# Lab notebook: an antibody Fv against a LysR-type HTH domain

## Target and starting point

The target is an HTH lysR-type domain-containing protein from an unclassified Pseudomonas; domains of this family typically bind DNA.

Target sequence: MKTESIKAVSEEEIRLDTNIFSEIDLNLMVTFLVIYEELNVSRTADKLGVTQPAVSNALVRLRAHFNDVLFERTRGGVKPTPRAEVLCNELKPAMNSIQLVLNRDRFIAHQRSEEAT

The binder is an antibody Fv, a heavy and a light variable domain, numbered sequentially along each chain.

Starting design: VH: EVQLQESGPSLVKPSQTLSLTCSVTGDSIEDDLWSWIRKFPGNKLEYMGYIDFFGDKLYHPSLKSRISITRDTSKNQYYLQLNSVTTEDTATYYCASQINGVWGAGTTVTVSS VL: DIVLTQSPATLSVTPGDSVSLSCRASQSVSDYLHWYQQKSHESPRLLIKYAKQSVSGIPSRFSGSGSGTDFTLSINSVETEDFGMYFCQQVGGSSWTFGGGTKLEIK

Modelled complex:
Amino acid sequence: MKTESIKAVSEEEIRLDTNIFSEIDLNLMVTFLVIYEELNVSRTADKLGVTQPAVSNALVRLRAHFNDVLFERTRGGVKPTPRAEVLCNELKPAMNSIQLVLNRDRFIAHQRSEEAT
Amino acid sequence: EVQLQESGPSLVKPSQTLSLTCSVTGDSIEDDLWSWIRKFPGNKLEYMGYIDFFGDKLYHPSLKSRISITRDTSKNQYYLQLNSVTTEDTATYYCASQINGVWGAGTTVTVSS
Amino acid sequence: DIVLTQSPATLSVTPGDSVSLSCRASQSVSDYLHWYQQKSHESPRLLIKYAKQSVSGIPSRFSGSGSGTDFTLSINSVETEDFGMYFCQQVGGSSWTFGGGTKLEIK
Repeated sequence: MKTESIKAVSEEEIRLDTNIFSEIDLNLMVTFLVIYEELNVSRTADKLGVTQPAVSNALVRLRAHFNDVLFERTRGGVKPTPRAEVLCNELKPAMNSIQLVLNRDRFIAHQRSEEAT
Repeated sequence: EVQLQESGPSLVKPSQTLSLTCSVTGDSIEDDLWSWIRKFPGNKLEYMGYIDFFGDKLYHPSLKSRISITRDTSKNQYYLQLNSVTTEDTATYYCASQINGVWGAGTTVTVSS
Repeated sequence: DIVLTQSPATLSVTPGDSVSLSCRASQSVSDYLHWYQQKSHESPRLLIKYAKQSVSGIPSRFSGSGSGTDFTLSINSVETEDFGMYFCQQVGGSSWTFGGGTKLEIK
């Protein structure tokens, strides 16, 4: 079996489906990852610069979209579900890649602005 | 399907505590944000507060000194207490699910001597 | 509190007309805006969630648009069962608030 068939499948995976992205606010992915890190609504709100109700409402939307409770209260505090652990492992590299792109473009724009002055 | 039903007194005297129960069927009390909302004479709606997935509460600042929202997961119920009521607290009180957008039928509470 | 201003206060229409109801927020609420219908002697019914998202069991003639501060509920070809009160609710602020409502009535 030649590598050409594997390559063709990989190239087909990158077509954007705008309907999927219109169904959910991508910023909810950032909120999910911060909830995962903090395991606390108040600290998540502080870190994102939003209110506690905004975090709770975001979790409502996340639960609905992923069809899972994602985080649950236990005697030891809040913990992620197995589904949330999988989602975190999948989303972290994707969101990090997006972050790297955004930082590069911001750095370039900043340099141009400083040179004009 | 999620169903909510309010229960409690229809008449409360000024300065007393208003206590209401919301009974929930078709969903676990641990799986939503559970709201108390009231509708005043004149059709104005006021969001009073919620109890969240973890049992944590958030209250409207104007009610914070008088309101308590609690739950009993074994009964699948949550509760409203509003202390020191006045005639201005006369309203129809609703419990509601945030995720499902489902409200109870409402219970009218009159505060009067 | 974030103030939601609904306009018009009353909208008189004939069945079959298409209408738009406005909700304006005093501060941005992003897409954290819901629309409810309340008919006489009934509890509110969720029509549209998060500004634009459909709700199961709601007729497709109801749709929502907008983001930030300006939101619209549209009803294509109003039916006789659609008359009643319509409220918007924001869930983006530190306190959640409702608009004052729009009464949709028969002309």

The site on the target combines helices, strands and loops. Val41, Leu59, Val60, Phe71 and Val78 offer greasy surface, Pro53 a compact nonpolar patch, Gln52, Ser56 and Asn57 polar groups, and Arg61, Arg63 and Arg73 positive charge.

In the starting model, the heavy chain covers most of the greasy surface: Phe53 and Phe54 reach over it, Leu33 and Ile99 meet Val60, and Leu58 rests against Pro53. Heavy Tyr50 hydrogen-bonds to Ser56. The light chain sits over Asn57, Arg61 and Pro53, with its Asp31 forming a salt bridge to Arg61.

Everything below, structures and outcomes alike, comes from a computed model: these are plausible predictions that no experiment has checked.

## Heavy F54L

The first mutation turns heavy Phe54, in CDR-H2, into leucine, and predicted binding is weaker than the starting design's. Phe54 lies against Val41, Leu59, Phe71, Glu72, Arg73 and Val78 of the target, and its backbone hydrogen-bonds to Arg73. The model gives no trustworthy placement for Leu54, so its contacts can't be read. Leucine is smaller and has no aromatic ring, which probably fills this pocket less well. The starting design remains the running best.

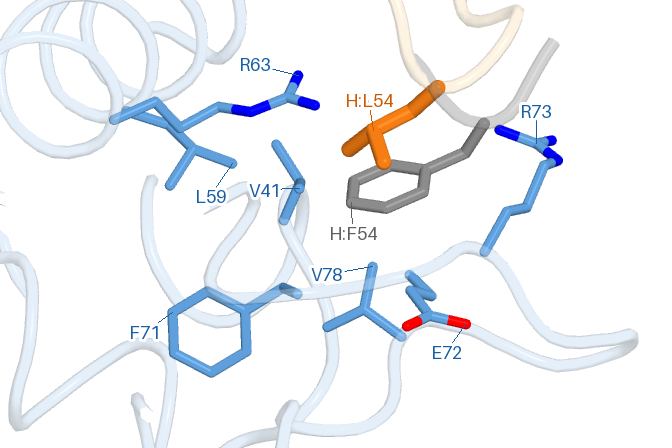
Heavy F54L in close-up, with the old side chain gray, the new one orange and target residues blue, including Leu59, Phe71 and Arg73. In every panel, a dashed line is a polar contact in that particular model; the discussion ignores those that don't recur across predictions.

## Heavy D56Y with heavy Q98I

This mutant pairs D56Y in CDR-H2 with Q98I in CDR-H3, both heavy. Its predicted binding is weaker. Asp56 makes a salt bridge with the target's Arg73, while Gln98 has no steady contact with the target. Neither new side chain is placed reliably. Tyrosine carries no negative charge to offer Arg73, a likely part of the loss, though the share due to Q98I is unknown. The running best stays unchanged.

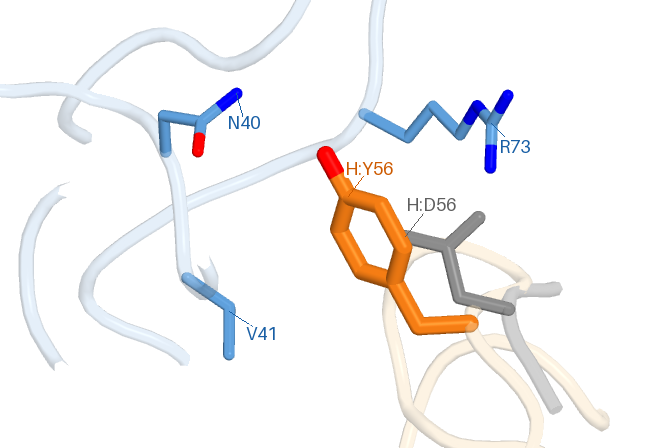
Close-up of heavy D56Y with target residues Asn40, Val41 and Arg73.

## Heavy D31N with heavy L33Y

Two CDR-H1 mutations come together here, D31N and L33Y, and the mutant is predicted to bind more weakly than the running best. Heavy Asp31 only grazes the target's Arg63 and Val69; heavy Leu33 nestles against Ser56 and Val60. Where the replacements would sit is uncertain. Losing a negative charge near Arg63 and enlarging the residue at Val60 may both matter, but the pair can't be separated. Neither mutation is kept.

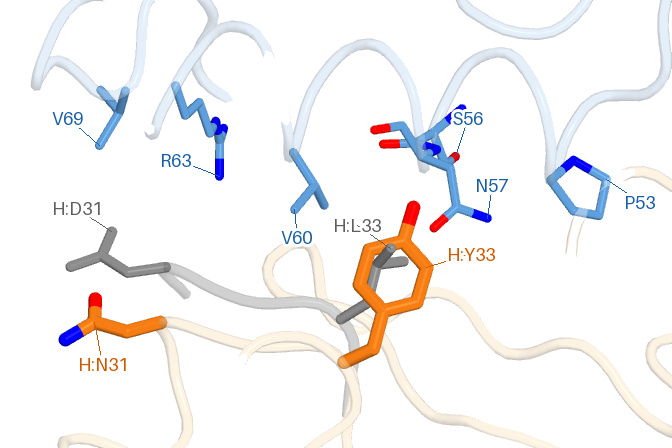
Close-up of heavy L33Y and heavy D31N with target residues including Ser56, Val60 and Arg63.

## Light Y50W

Light Tyr50, in CDR-L2, becomes tryptophan, and predicted binding is far stronger. Tyr50 lies against the target's Arg61. Trp50 keeps that contact and adds one with Asn57. Its larger aromatic surface probably explains the gain, since this is the only mutation. Light Trp50 is carried forward in the new running best.

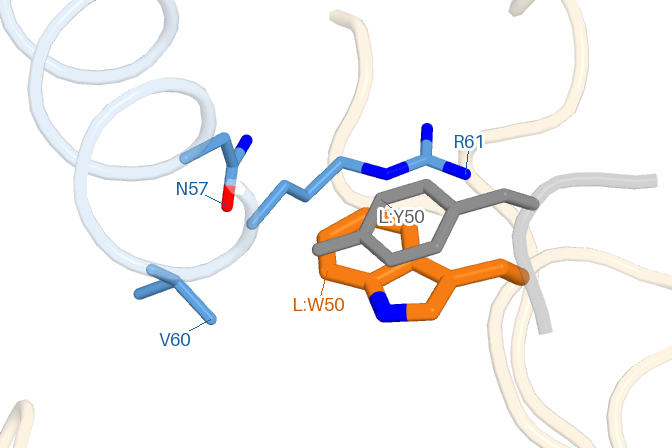
Close-up of light Y50W with target residues Asn57, Val60 and Arg61.

## Heavy D31T with heavy Y50D

This mutant joins D31T in CDR-H1 to Y50D in CDR-H2, both heavy, and predicted binding is far weaker. Tyr50 rests on the target's Ser56 and hydrogen-bonds to it, whereas Asp31 has only slight contact with Arg63 and Val69. The model can't place either new residue with confidence. Aspartate lacks tyrosine's broad ring, a plausible cost at Ser56, but D31T may contribute too. The running best keeps both original residues.

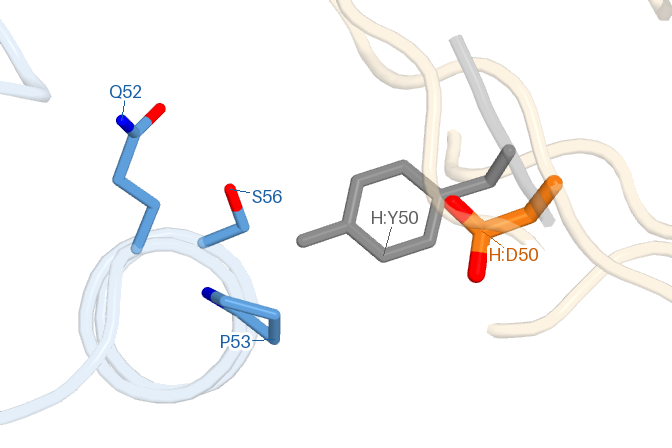
Close-up of heavy Y50D with target residues Gln52, Pro53 and Ser56.

## Heavy F54Y

Heavy Phe54 now becomes tyrosine, a change of one added hydroxyl. The mutant's predicted binding is far weaker than that of the running best. Phe54 again spans Val41, Leu59, Phe71, Glu72, Arg73 and Val78 on the target, but no dependable position emerges for Tyr54. The ring survives this mutation, so the polar hydroxyl is the likely problem in a mostly greasy pocket. Phenylalanine stays.

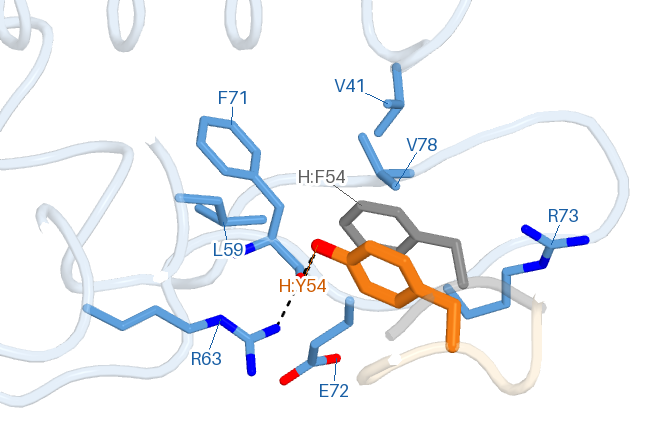
Close-up of heavy F54Y with target residues including Val41, Leu59, Phe71 and Val78.

## Light Y32L

In CDR-L1, light Tyr32 becomes leucine, and predicted binding falls far below the running best's. Tyr32 lies against the target's Asn57. Leu32 has no reliable modelled position, so what replaces that contact is unclear. Leucine brings neither an aromatic ring nor a polar group to a polar neighbor, which may be why it suits this spot poorly. Light Tyr32 is retained.

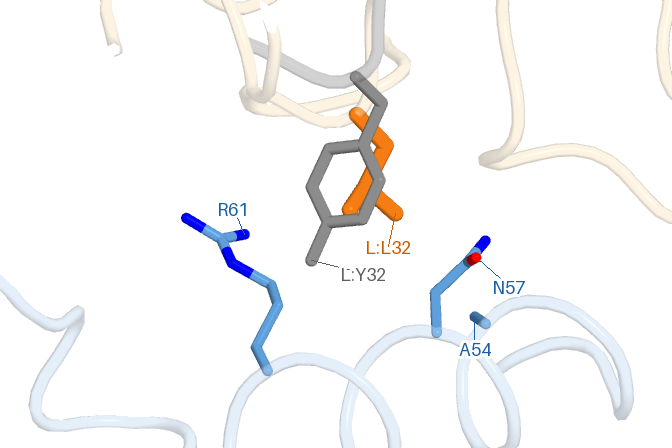
Close-up of light Y32L with target residues Ala54, Asn57 and Arg61.

## Heavy F54N with heavy L58Y

Two CDR-H2 positions change at once, F54N and L58Y, both heavy. Predicted binding is far weaker. Phe54 fills the pocket around the target's Leu59 and Phe71, while Leu58 sits against Pro53; the model is unsure where either replacement goes. Asparagine is small and polar, a likely mismatch for the greasy pocket, but L58Y is not tested alone. The running best is unaltered.

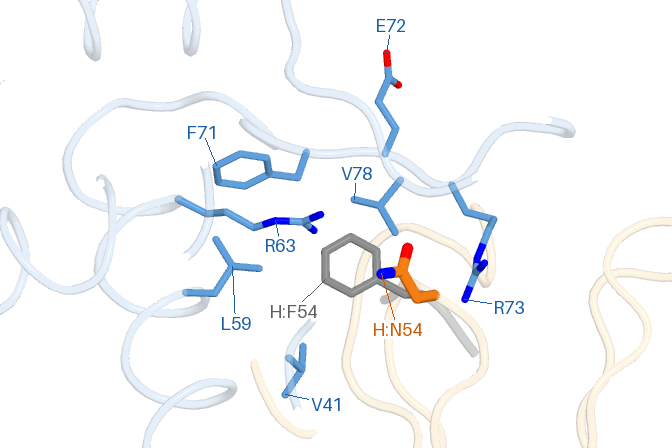
Close-up of heavy F54N, laid onto the earlier design's pose, with target residues including Leu59, Phe71 and Arg73.

## Heavy I99V

Heavy Ile99, in CDR-H3, is trimmed to valine, and predicted binding is about the same. Both side chains rest on the target's Val60. They are similar in shape and equally nonpolar, so the contact probably tolerates the small loss of size. With no clear gain, the running best keeps Ile99.

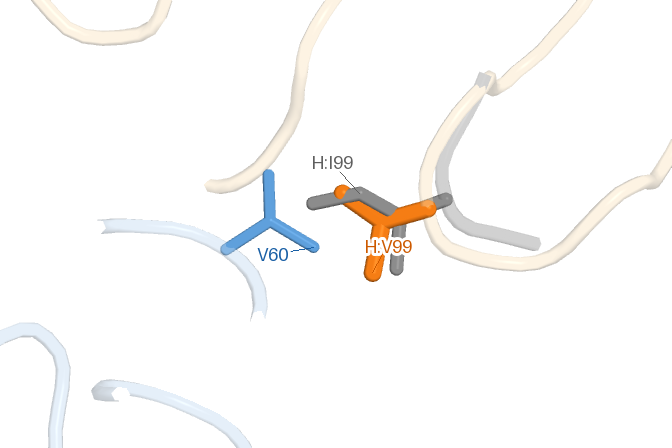
Close-up of heavy I99V with target residue Val60.

## Heavy D31F

Heavy Asp31 becomes phenylalanine, this time with nothing else altered, and predicted binding is far weaker. Asp31 touches the target's Arg63 and Val69 only lightly, and Phe31 finds no credible placement. A slight contact would not suggest so large an effect; the lost negative charge near Arg63 is one possible cause. Asp31 remains in the running best.

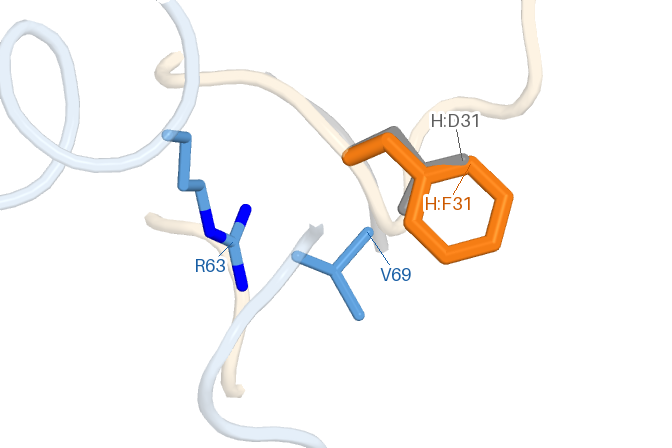
Close-up of heavy D31F with target residues Arg63 and Val69.

## Heavy K57T with light Y32E

This mutant combines K57T in heavy CDR-H2 with Y32E in light CDR-L1. Predicted binding is far stronger than the running best's. Light Glu32 hydrogen-bonds to the target's Asn57, where Tyr32 had only packed against it. Heavy residue 57 grazes Gln52 both before and after. The new polar contact is a reasonable explanation, but K57T is never isolated, so the credit stays shared. Both mutations are carried forward.

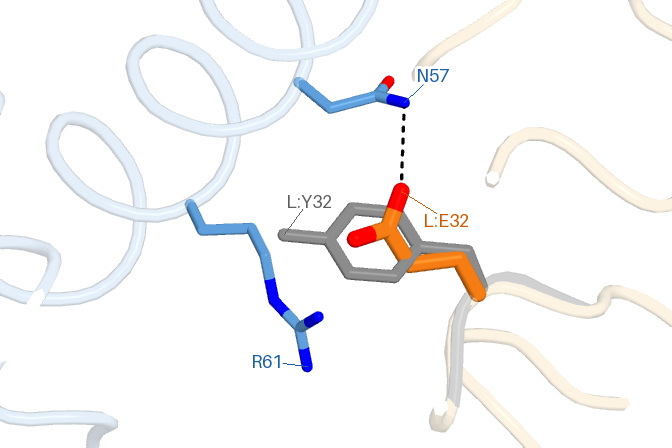
Close-up of light Y32E with target residues Asn57 and Arg61.

## Heavy L58F with light L33F

Heavy Leu58 and light Leu33 both become phenylalanine, and the mutant is predicted to bind more strongly. Heavy Phe58 stays against the target's Pro53, as Leu58 did. Light residue 33 has no steady target contact in either version. Elsewhere, the backbone of heavy Thr57 gains a hydrogen bond to Gln52. A larger, aromatic surface against Pro53 may help, though the two mutations can't be told apart. Both join the running best.

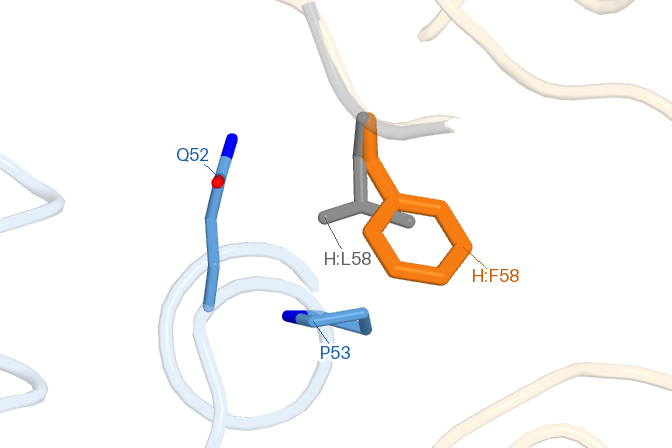
Close-up of heavy L58F with target residues Gln52 and Pro53.

## Heavy F58A with heavy I99F

Heavy Phe58 shrinks to alanine while heavy Ile99 grows to phenylalanine, and predicted binding is far weaker. Ala58 loses Pro53 and merely brushes Gln52. Phe99 keeps Val60 and adds Ala64 on the target, and light Val91 now packs against Asn57. These additions do not rescue the mutant. The loss of bulk at Pro53 is the likelier cause, but I99F could also do harm. Neither mutation is kept.

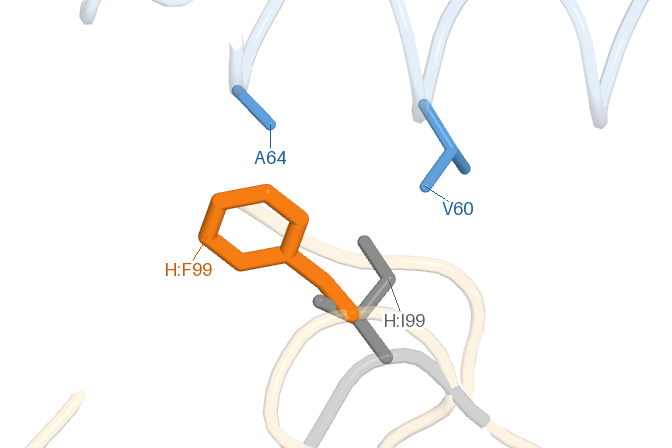
Close-up of heavy I99F with target residues Val60 and Ala64.

## Heavy F58H with light D31N

Here heavy F58H accompanies light D31N, and the result is far weaker predicted binding. His58 still rests on the target's Pro53, but light Asn31 barely meets Arg61, where Asp31 forms a salt bridge. The backbone hydrogen bond from heavy Thr57 to Gln52 also disappears. Removing the negative charge opposite Arg61 is a likely cost, with F58H a possible partner in it. The running best stands.

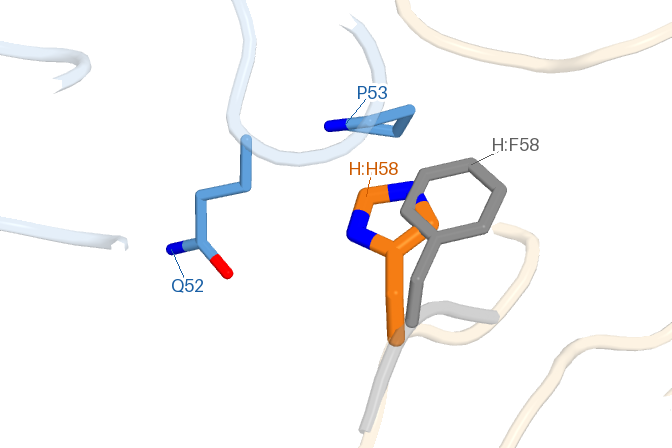
Close-up of heavy F58H with target residues Gln52 and Pro53.

## Heavy F58L with light V91Q

Heavy Phe58 reverts to leucine as light Val91, in CDR-L3, becomes glutamine. Predicted binding is far weaker. Leu58 keeps Pro53, and Gln91 hydrogen-bonds to the target's Asn57 through its side chain, where Val91 used its backbone. Heavy Asp56 gains a salt bridge with Arg73, and heavy Gln98 gains contacts with Asn57 and Val60, while heavy Thr57 loses its bond to Gln52. On balance, the contacts do not explain the size of this drop. Neither change is carried forward.

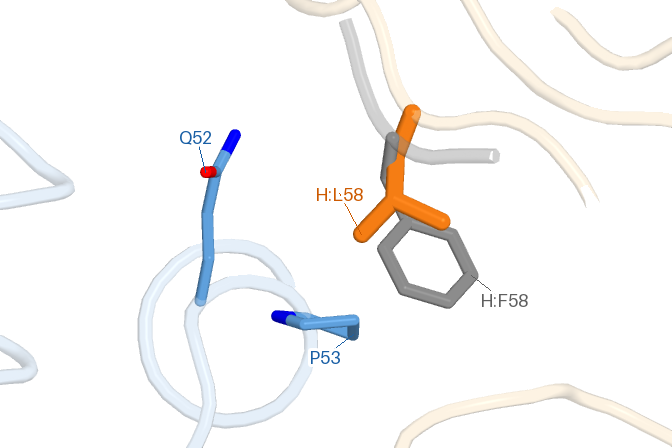
Close-up of heavy F58L with target residues Gln52 and Pro53.

## Heavy L33T

Heavy Leu33 alone becomes threonine, and predicted binding is far weaker. Thr33 hardly reaches Ser56 and Val60, which Leu33 covers. The hydrogen bonds from heavy Tyr50 to Ser56 and from the heavy Thr57 backbone to Gln52 are lost as well, despite new contacts from heavy Gln98 and light Val91. Threonine is smaller and more polar, so it probably covers Val60 poorly. Leu33 stays.

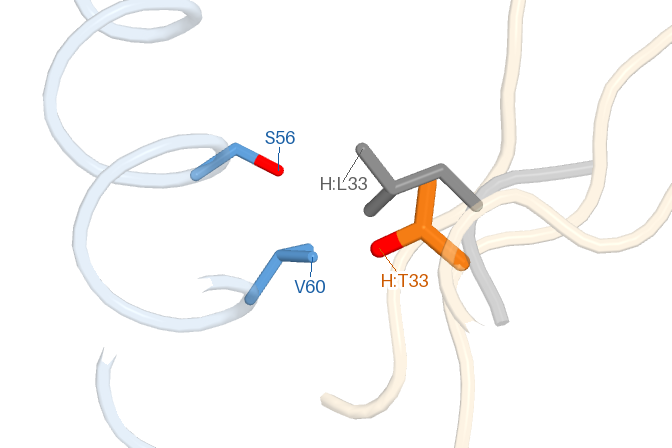
Close-up of heavy L33T with target residues Ser56 and Val60.

## Heavy Y50R

Heavy Tyr50 becomes arginine, with no other mutation, and the mutant's predicted binding is far weaker. Tyr50 both packs against and hydrogen-bonds to the target's Ser56; Arg50 has no position the model can support. Arginine is long and charged but has no aromatic ring, which may leave Ser56 poorly covered. The running best keeps Tyr50.

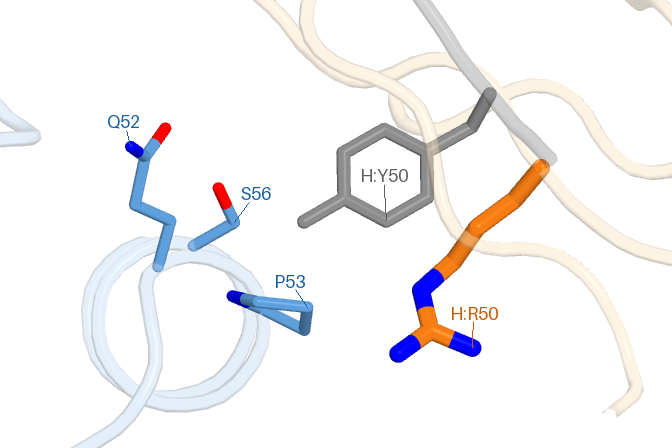
Close-up of heavy Y50R with target residues Gln52, Pro53 and Ser56.

## The overall best design

The last running best is the overall best, with far stronger predicted binding than the starting design. It carries heavy K57T and L58F, and light Y32E, L33F and Y50W.

Final design: VH: EVQLQESGPSLVKPSQTLSLTCSVTGDSIEDDLWSWIRKFPGNKLEYMGYIDFFGDTFYHPSLKSRISITRDTSKNQYYLQLNSVTTEDTATYYCASQINGVWGAGTTVTVSS VL: DIVLTQSPATLSVTPGDSVSLSCRASQSVSDEFHWYQQKSHESPRLLIKWAKQSVSGIPSRFSGSGSGTDFTLSINSVETEDFGMYFCQQVGGSSWTFGGGTKLEIK

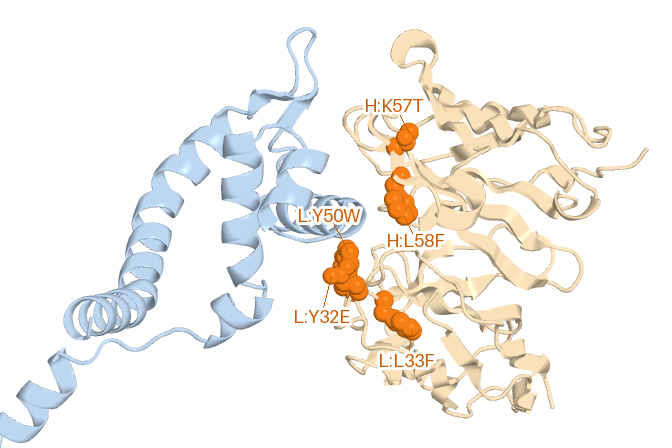
The whole final complex, target pale blue and binder pale orange, with side chains that differ from the start as orange spheres.

## What this target wants from a binder

The predictions favor a greasy, aromatic heavy-chain center. Phe54 is the clearest case: leucine and tyrosine each weaken predicted binding on their own, so the pocket around Leu59 and Phe71 appears to want a full ring without a hydroxyl. Heavy Leu33 should stay nonpolar, since threonine alone is costly. Heavy position 99 accepts isoleucine or valine against Val60; phenylalanine there is tested only alongside F58A.

Heavy Tyr50 is best kept at Ser56, as arginine alone fails to replace it. At heavy position 58, phenylalanine against Pro53 is favored, but every mutation there comes with another, so this remains tentative.

Charge matters around the arginines. Heavy Asp31 forms a salt bridge with Arg63 in the final model, and phenylalanine in its place is strongly disfavored. Light Asp31 faces Arg61 and heavy Asp56 can pair with Arg73; keeping both acidic is sensible, though their replacements are tested only in pairs.

On the light chain, Trp50 over Asn57 and Arg61 is the best-supported gain. Position 32 favors glutamate, which can hydrogen-bond to Asn57, with some doubt because K57T arrives with it; leucine is best avoided.

In short, the predictions favor rings and greasy side chains over the nonpolar surface, acids near the arginines and a polar partner for Asn57. They warn against polar groups in the Phe54 pocket and against giving up the acid at heavy position 31.